Client: The target is a DUF309 domain-containing protein from Alicyclobacillaceae, with this sequence: MESRLLSFLYHFNVTQDYFECHEYLESLWLDSGRPEIMKGLIQAAVSLYHLYNGNVRGALRMYQRGRPRLVDAFPDYEHIDVTKLVSDLDALFECVPQAFKGKTVTPRRIRELALPSVFISFTDSETSQLVTSWIPESLEEGNEL

The starting minibinder is: MSSLEEYIQEFIDQVLSFLYMVAELLADGGEDAREKIIEDFRRFFSLFRFEVVYDEEEEEEEE

The predicted pose of the binder on its target:
């Protein structure tokens, strides 16, 4: 498994730093010729970034654009259970009150909803252990800006 | 045109989200509030660049 994909998975599951998810996987996505499944995974992370920062409208749009890319990769990609990821993200957005779905609200209002956490599941325990113990490499300094 | 209006709305939503984060950090922030605000500013522009450059460019190429 490529190191930037591992760094994406680490930040998605362990730190829940969805901005870092975007940084690592965008780097790999561009170097890999822009595979659709990688863009779908980036869009899932960016959707969660927007959701937890209160941009509910943007979160829904980003997820809706990325969701077909994830569905096209069913059932799994690189030991990632993609079917479960989509199911969990669908369930997450169903928990968001309808009154929020056309809005941007404060991040505190999102935290008060106590939404279920979404984690990426794996097809095997070895991959899960590798991700949990992974130490992300630094990206180039230009990407840190 | 609908795609221009959508782009403008996305920008407005992201700016508003950023301002809410700044307001929270100034109101409730700890010792690191200024550094967190600066980091959130950098993150805002990085994500906005991704959404504008790669989403719009891809739609032009693949549609």
């Amino acid at each position: 498994m490529e190191s930037r994909l591992l760094s994406f998975l680490y930040h998605f599951n362990v730190t829940q730093d969805y901005f870092e998810c975007h940084e690592y996987l965008e780097s790999l996505w561009l170097d890999s010729g822009r595979p659709e499944i990688m863009k779908g995974l980036i869009q899932a992370a960016v959707s969660l970034y927007h959701l937890y920062n209160g941009n509910v409208r943007g979160a829904l749009r980003m997820y809706q654009r990325g969701r077909p890319r994830l569905v096209d990769a069913f059932p799994d990609y690189e030991h990632i259970d993609v079917t479960k990821l989509v199911s969990d993200l669908d369930a997450l957005f169903e928990c968001v009150p309808q009154a929020f779905k056309g809005k941007t609200v404060t991040p505190r209002r999102i935290r008060e909803l106590a939404l279920p956490s979404v984690f990426i599941s794996f097809t095997d325990s070895e991959t899960s252990q590798l991700v949990t113990s992974w130490i992300p490499e630094s990206l180039e300094e230009g990407n840190e800006l | 045109m609908s795609s221009l209006e959508e782009y403008i709305q996305e920008f407005i939503d992201q700016v508003l989200s950023f301002l809410y984060m700044v307001a929270e950090l100034l109101a409730d922030g700890g010792e690191d509030a200024r550094e967190k605000i600066i980091e959130d500013f950098r993150r805002f522009f990085s994500l906005f660049r991704f959404e504008v450059v790669y989403d719009e460019e891809e739609e032009e190429e693949e549609e």

Consultant: All the structures and binding effects we discuss are computed predictions, not measurements.

Client: Is binding impaired by M21T?

Consultant: Not at all; it's predicted to be enhanced, so this becomes the running best. Thr21, on the binder's first helix, rests against the target's Asn53 just as methionine does. The contacts don't explain the gain.

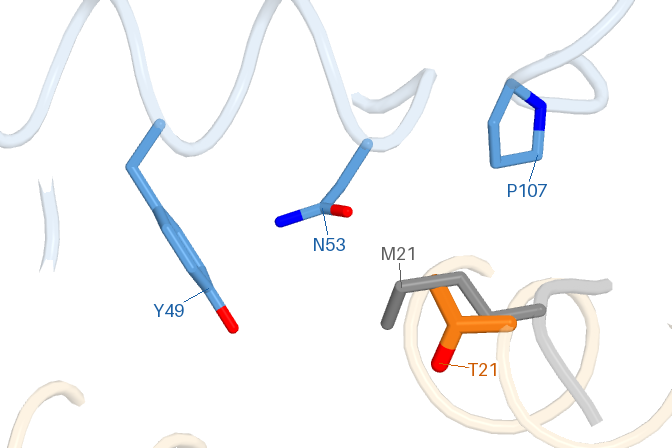
M21T near the target's Tyr49, Asn53 and Pro107, with the old side chain gray, the new one orange and target residues blue. Only one of the repeated predictions is pictured each time, with dashes for its possible hydrogen bonds; a bond that most other predictions lack is treated as absent in the text.

Client: After D13E, does the binder attach better?

Consultant: No, about as before in the model, so Asp13 stays. The longer glutamate adds hydrogen bonding with the target's Thr104 but gives up the salt bridge to its Arg57, which the binder's Glu10 takes over. These shifts may cancel out.

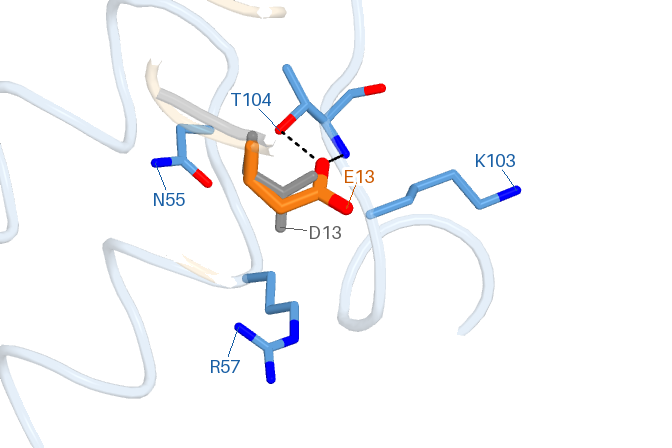
D13E with the target's Arg57 and Thr104.

Client: Is L16Q/L47I an upgrade?

Consultant: Yes, a predicted upgrade, and both carry forward. Gln16 still lies against the target's Thr104. On the binder's second helix, Ile47 keeps leucine's place among the target's Phe19, His22, Val46 and Tyr49, a largely hydrophobic patch suited to either side chain. Neither mutation can be credited alone.

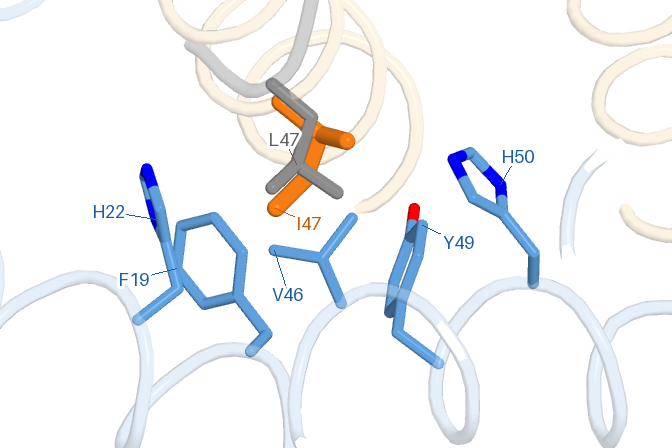
L47I among the target's Phe19, His22, Val46 and Tyr49.

Client: Does the F44L variant bind less well than the running best?

Consultant: No, it's expected to bind just as well, and Phe44 stays. Both side chains only graze the target's Tyr49, so there seems little to lose here.

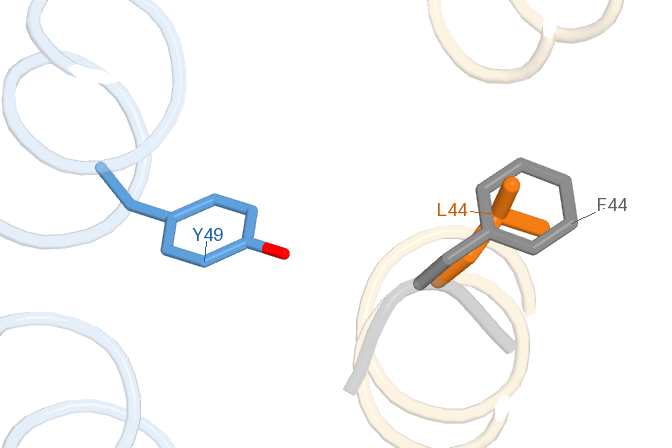
F44L beside the target's Tyr49.

Client: With E24M/R43Q/Y54T, would the binder hold on more firmly?

Consultant: No, far less firmly by prediction, and no reliable bound arrangement emerges. In the running best, the binder's Glu24 and Arg43 form salt bridges with the target's Arg111 and Asp17, while Tyr54 lies against its Trp29, Leu30 and Arg34. Removing both charges and the ring may cost too much, but their shares can't be separated.

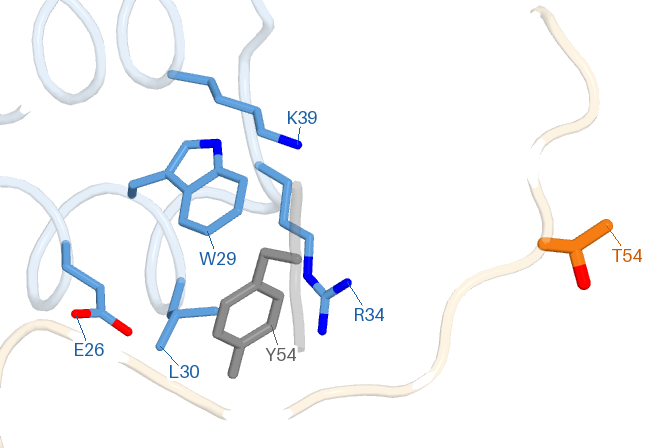
Y54T, laid onto the earlier design's pose, near the target's Trp29, Leu30 and Arg34.

Client: Is binding impaired by D13V/Q16T?

Consultant: Yes, the model has it impaired, so both are dropped. Val13 touches the target's Arg57 but cannot pair with its charge, and the shorter Thr16 scarcely reaches the target's Thr104. Either could be responsible.

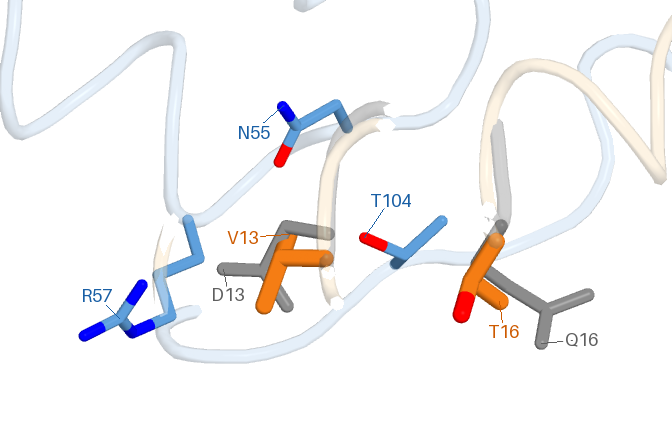
D13V/Q16T with the target's Arg57 and Thr104.

Client: After Q14V, does the binder attach better?

Consultant: Yes, it's predicted to attach better, and Val14 is kept. Glutamine leans on the target's His50, whereas valine only brushes His50 and Asn55. However, the binder's Phe44 now settles against the target's Tyr49 and Asn53, and its Phe50 against the target's Gln43. A smaller side chain perhaps lets the second helix seat more closely.

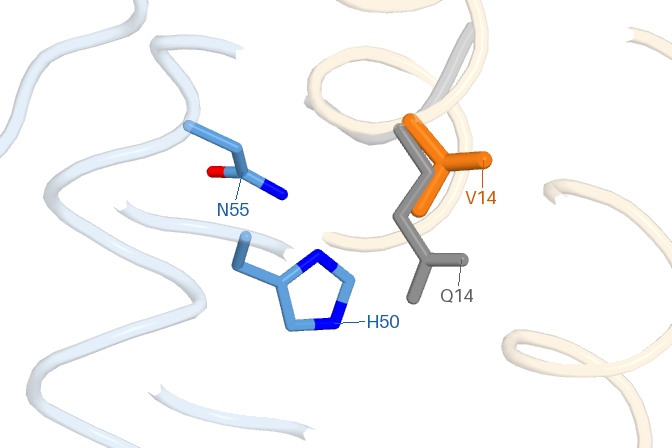
Q14V near the target's His50 and Asn55.

Client: Is D13W/F44Q an upgrade?

Consultant: No, a large predicted downgrade. Trp13 replaces the salt bridge to the target's Arg57 with simple packing. Gln44 still meets the target's Tyr49, now with a backbone hydrogen bond, but leaves Asn53. Both the lost charge and the lost hydrophobic ring are plausible causes.

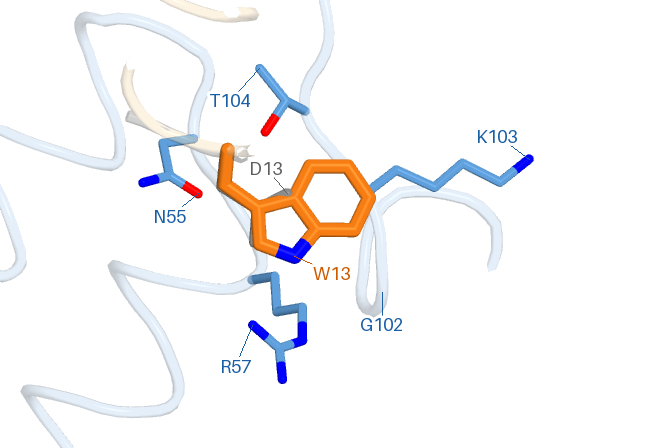
D13W near the target's Arg57 and Thr104.

Client: Does the Y20E/D55E variant bind less well than the running best?

Consultant: Yes, far less well in the prediction, which finds no trustworthy placement. The binder's Tyr20 normally covers the target's loop from Thr104 to Thr106, and Asp55 engages the target's Gln43 and Arg65. Trading a broad ring for a charge looks more drastic than lengthening an acid, though this variant can't settle that.

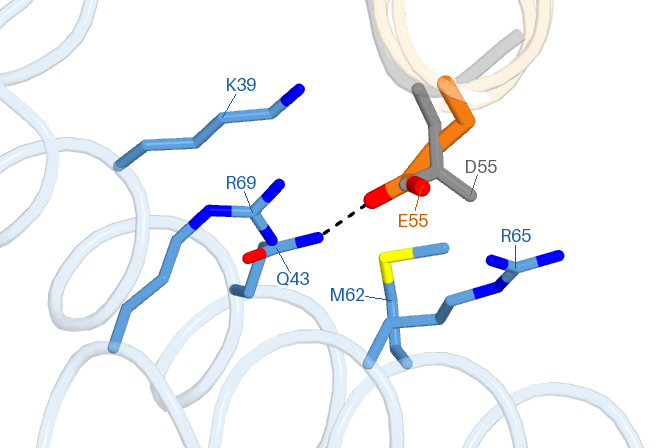
D55E near the target's Gln43, Met62 and Arg65.

Client: With D55V, would the binder hold on more firmly?

Consultant: No, about as firmly in the model, so Asp55 stays. Valine forfeits the hydrogen bond to the target's Gln43 and the salt bridge to Arg65, but rests against Met62 and Arg65. Nonpolar contact may compensate.

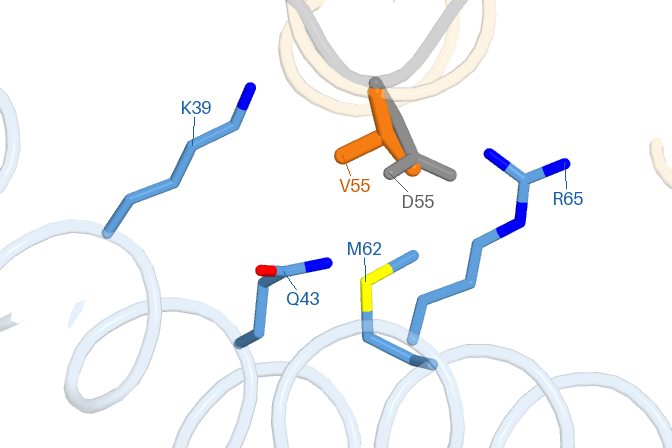
D55V with the target's Gln43, Met62 and Arg65.

Client: Is binding impaired by F50W?

Consultant: Not at all; predicted binding is enhanced, and Trp50 joins the running best. It keeps phenylalanine's contacts with the target's His22, Glu26, Trp29, Ile42, Gln43 and Val46, and also reaches Lys39. The larger ring probably fills this pocket better. The binder's Glu6 and Asp13 also gain salt bridges to the target's Arg65 and Arg61, though some polar contacts elsewhere go.

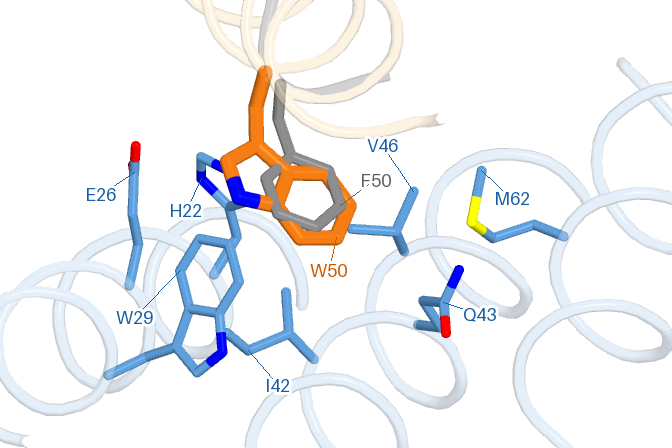
F50W among the target's His22, Trp29, Ile42 and Val46.

Client: After D40R, does the binder attach better?

Consultant: No, it's expected to attach less well. Neither side chain at this second-helix position touches the target consistently, yet those new salt bridges vanish, as does the contact of the binder's Phe44 with the target's Tyr49. The effect seems indirect, perhaps from added positive charge against an arginine-rich target surface.

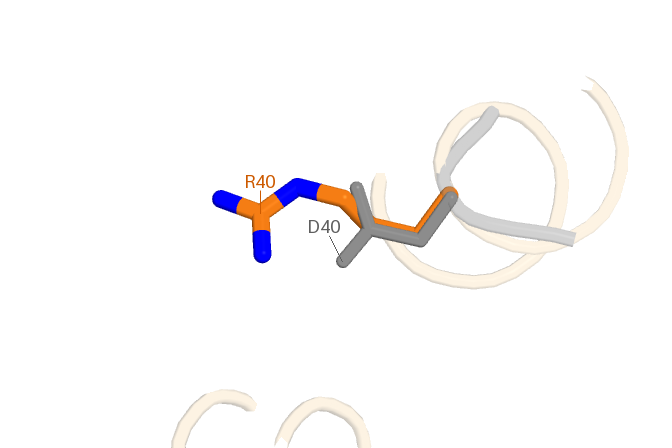
D40R, with no target residue close enough to be drawn.

Client: With Trp50 in place, is D55V an upgrade?

Consultant: No, more of a sidegrade in the prediction, and again it isn't kept. Valine swaps the salt bridge to the target's Arg65 for contact with Met62, while the binder's Glu56 pairs with the target's Arg61 and Arg65. A neighboring acid can apparently stand in.

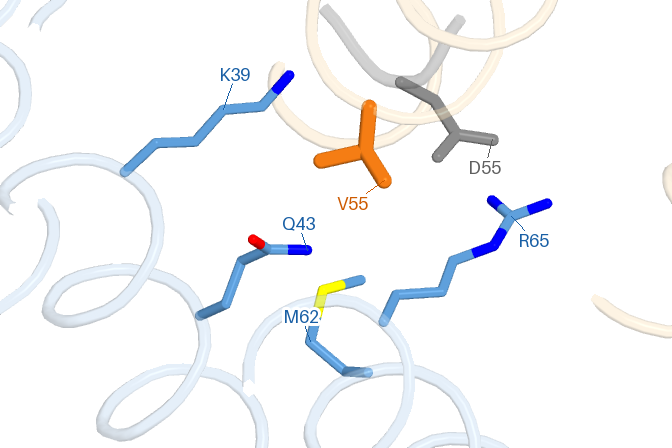
D55V near the target's Met62 and Arg65.

Client: Does the Y20L/T21Y variant bind less well than the running best?

Consultant: Yes, far less well, as modelled. Leu20 still touches the target's Thr104, Val105 and Thr106, while Tyr21 loses threonine's faint contact with Asn53 and only skims Pro107. Such similar contacts hardly explain the drop; leucine may be a poor substitute for a flat ring, or position 21 may dislike bulk.

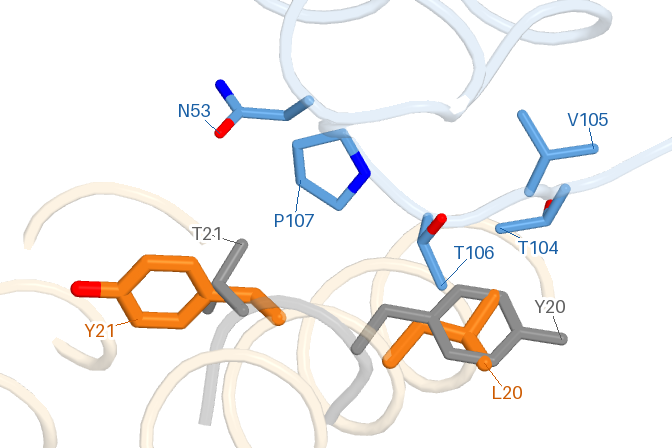
Y20L/T21Y beside the target's Asn53 and Thr104 to Pro107.

Client: With Y20T alone, would the binder hold on more firmly?

Consultant: No, far less firmly by prediction. Threonine reaches only the target's Thr106, leaving Thr104 and Val105. This isolates the binder's Tyr20, and together with the glutamate and leucine variants it suggests the loop favors a broad aromatic side chain.

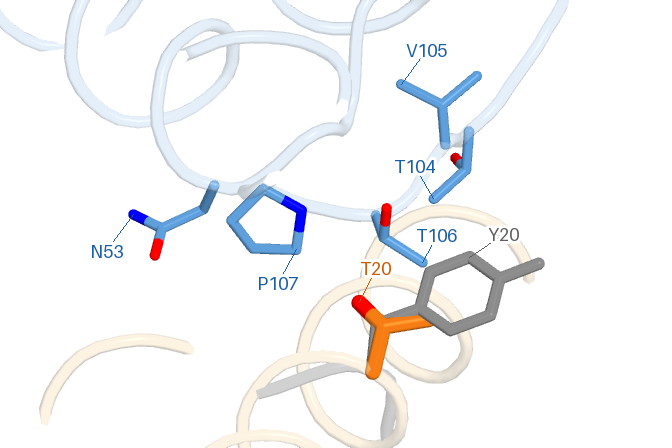
Y20T beside the target's Thr104, Val105 and Thr106.

Client: Is binding impaired by D13S/R43Q/E51M?

Consultant: Yes, predicted binding is severely impaired. The binder's Ser13 loses the salt bridges to the target's Arg57 and Arg61, and its Gln43 those to Asp17 and Glu20. Its Met51 trades a hydrogen bond to the target's His50 for packing. New contacts, including hydrogen bonds to the target's Thr104 and Tyr49, apparently can't replace the charge pairs, though no single mutation can be blamed.

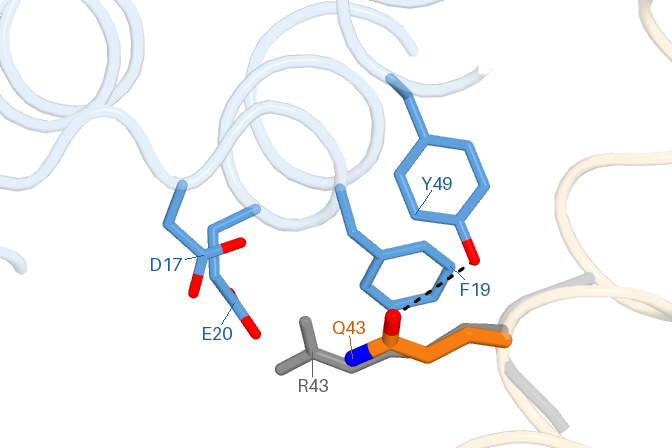
R43Q with the target's Asp17, Phe19, Glu20 and Tyr49.

Client: After S17Q/E57W, does the binder attach better?

Consultant: No, it's predicted to attach far less well. The binder's small Ser17 hydrogen-bonds to the backbone of the target's Asn53; glutamine bonds to His50 and Asn55 instead, and may crowd the site. Near the binder's tail, Trp57 loses the salt bridge to the target's Arg34 and finds no lasting partner. Either could account for it.

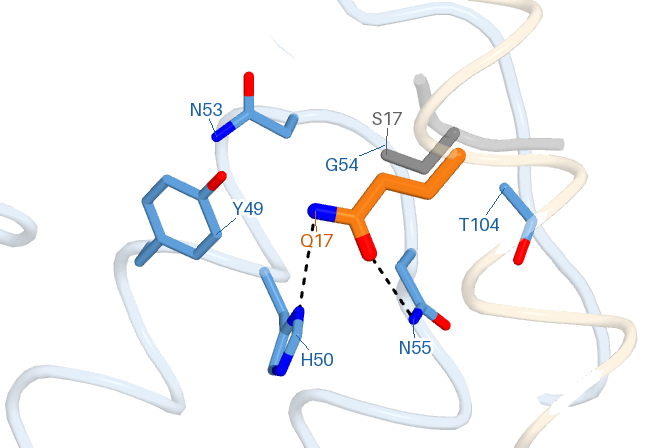
S17Q near the target's His50, Asn53 and Asn55.

Client: Is E10Y/E51A/Y54H an upgrade?

Consultant: Yes, a predicted upgrade, and all three are kept. Tyr10 gives up salt bridges to the target's Arg61 and Arg65 to lie against and hydrogen-bond with its His50. Ala51 releases that same histidine and only just reaches the target's Met62, so the pair may work as a handover. His54 keeps the contact with the target's Trp29 and the backbone bond to Lys39, while leaving Leu30 and Arg34. The credit belongs to the set.

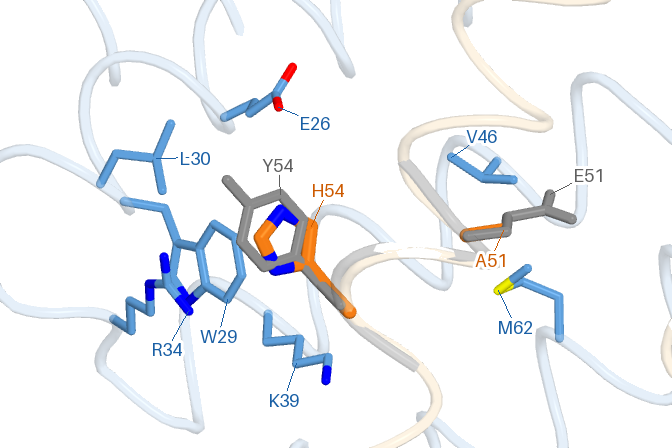
Y54H and E51A near the target's Trp29, Lys39 and Met62.

Client: Does the Q9E variant bind less well than the running best?

Consultant: No, just as well in the model, so Gln9 stays. Glutamate keeps the contact with the target's Arg57 and gains a salt bridge to Arg61, but the binder's Glu6 loses its own bridge there. The pairing seems merely to move.

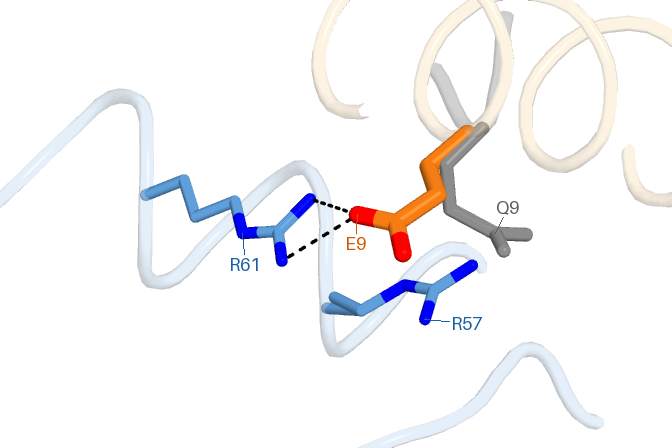
Q9E with the target's Arg57 and Arg61.

Client: Which design is best overall?

Consultant: The one carrying E10Y/Q14V/L16Q/M21T/L47I/F50W/E51A/Y54H, predicted to bind far better than the start, with a confidently modelled interface. Its sequence is: MSSLEEYIQYFIDVVQSFLYTVAELLADGGEDAREKIIEDFRRFFSIFRWAVVHDEEEEEEEE

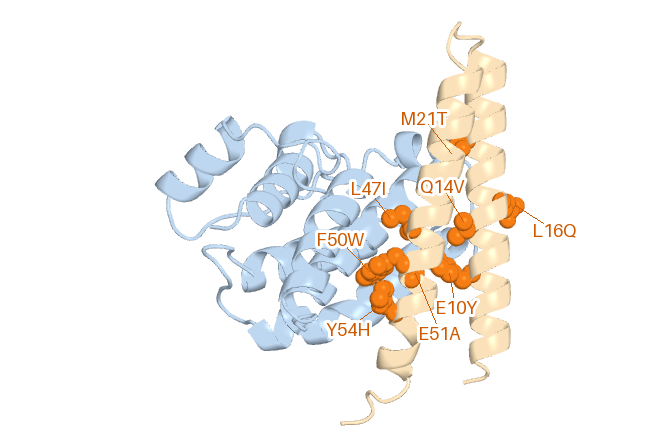
The whole final complex, with the target pale blue, the binder pale orange and side chains that differ from the start as orange spheres.

Client: What does this target want from a binder?

Consultant: The predictions favor two aromatic anchors: the binder's Tyr20 across the target's Thr104 to Thr106 loop, and its Trp50 in the pocket around Trp29, Ile42 and Val46. Compact side chains do well at binder positions 14 and 21. The best design also has hydrophobic Phe44 and Ile47 by the target's Tyr49, a ring at position 54 by its Trp29, and Tyr10 on its His50 with a small residue at 51, though these preferences are less certain.

Around that core, the predictions favor an acid at binder position 13 facing the target's Arg57, Arg43 facing its Asp17 and Glu20, Glu24 facing its Arg111, and Ser17 by its Asn53 backbone. That evidence comes mostly from combined mutations. Binder positions 9 and 55 tolerate the single changes tried. The predictions argue against shrinking Tyr20, putting arginine at position 40, or stripping several charge pairs at once.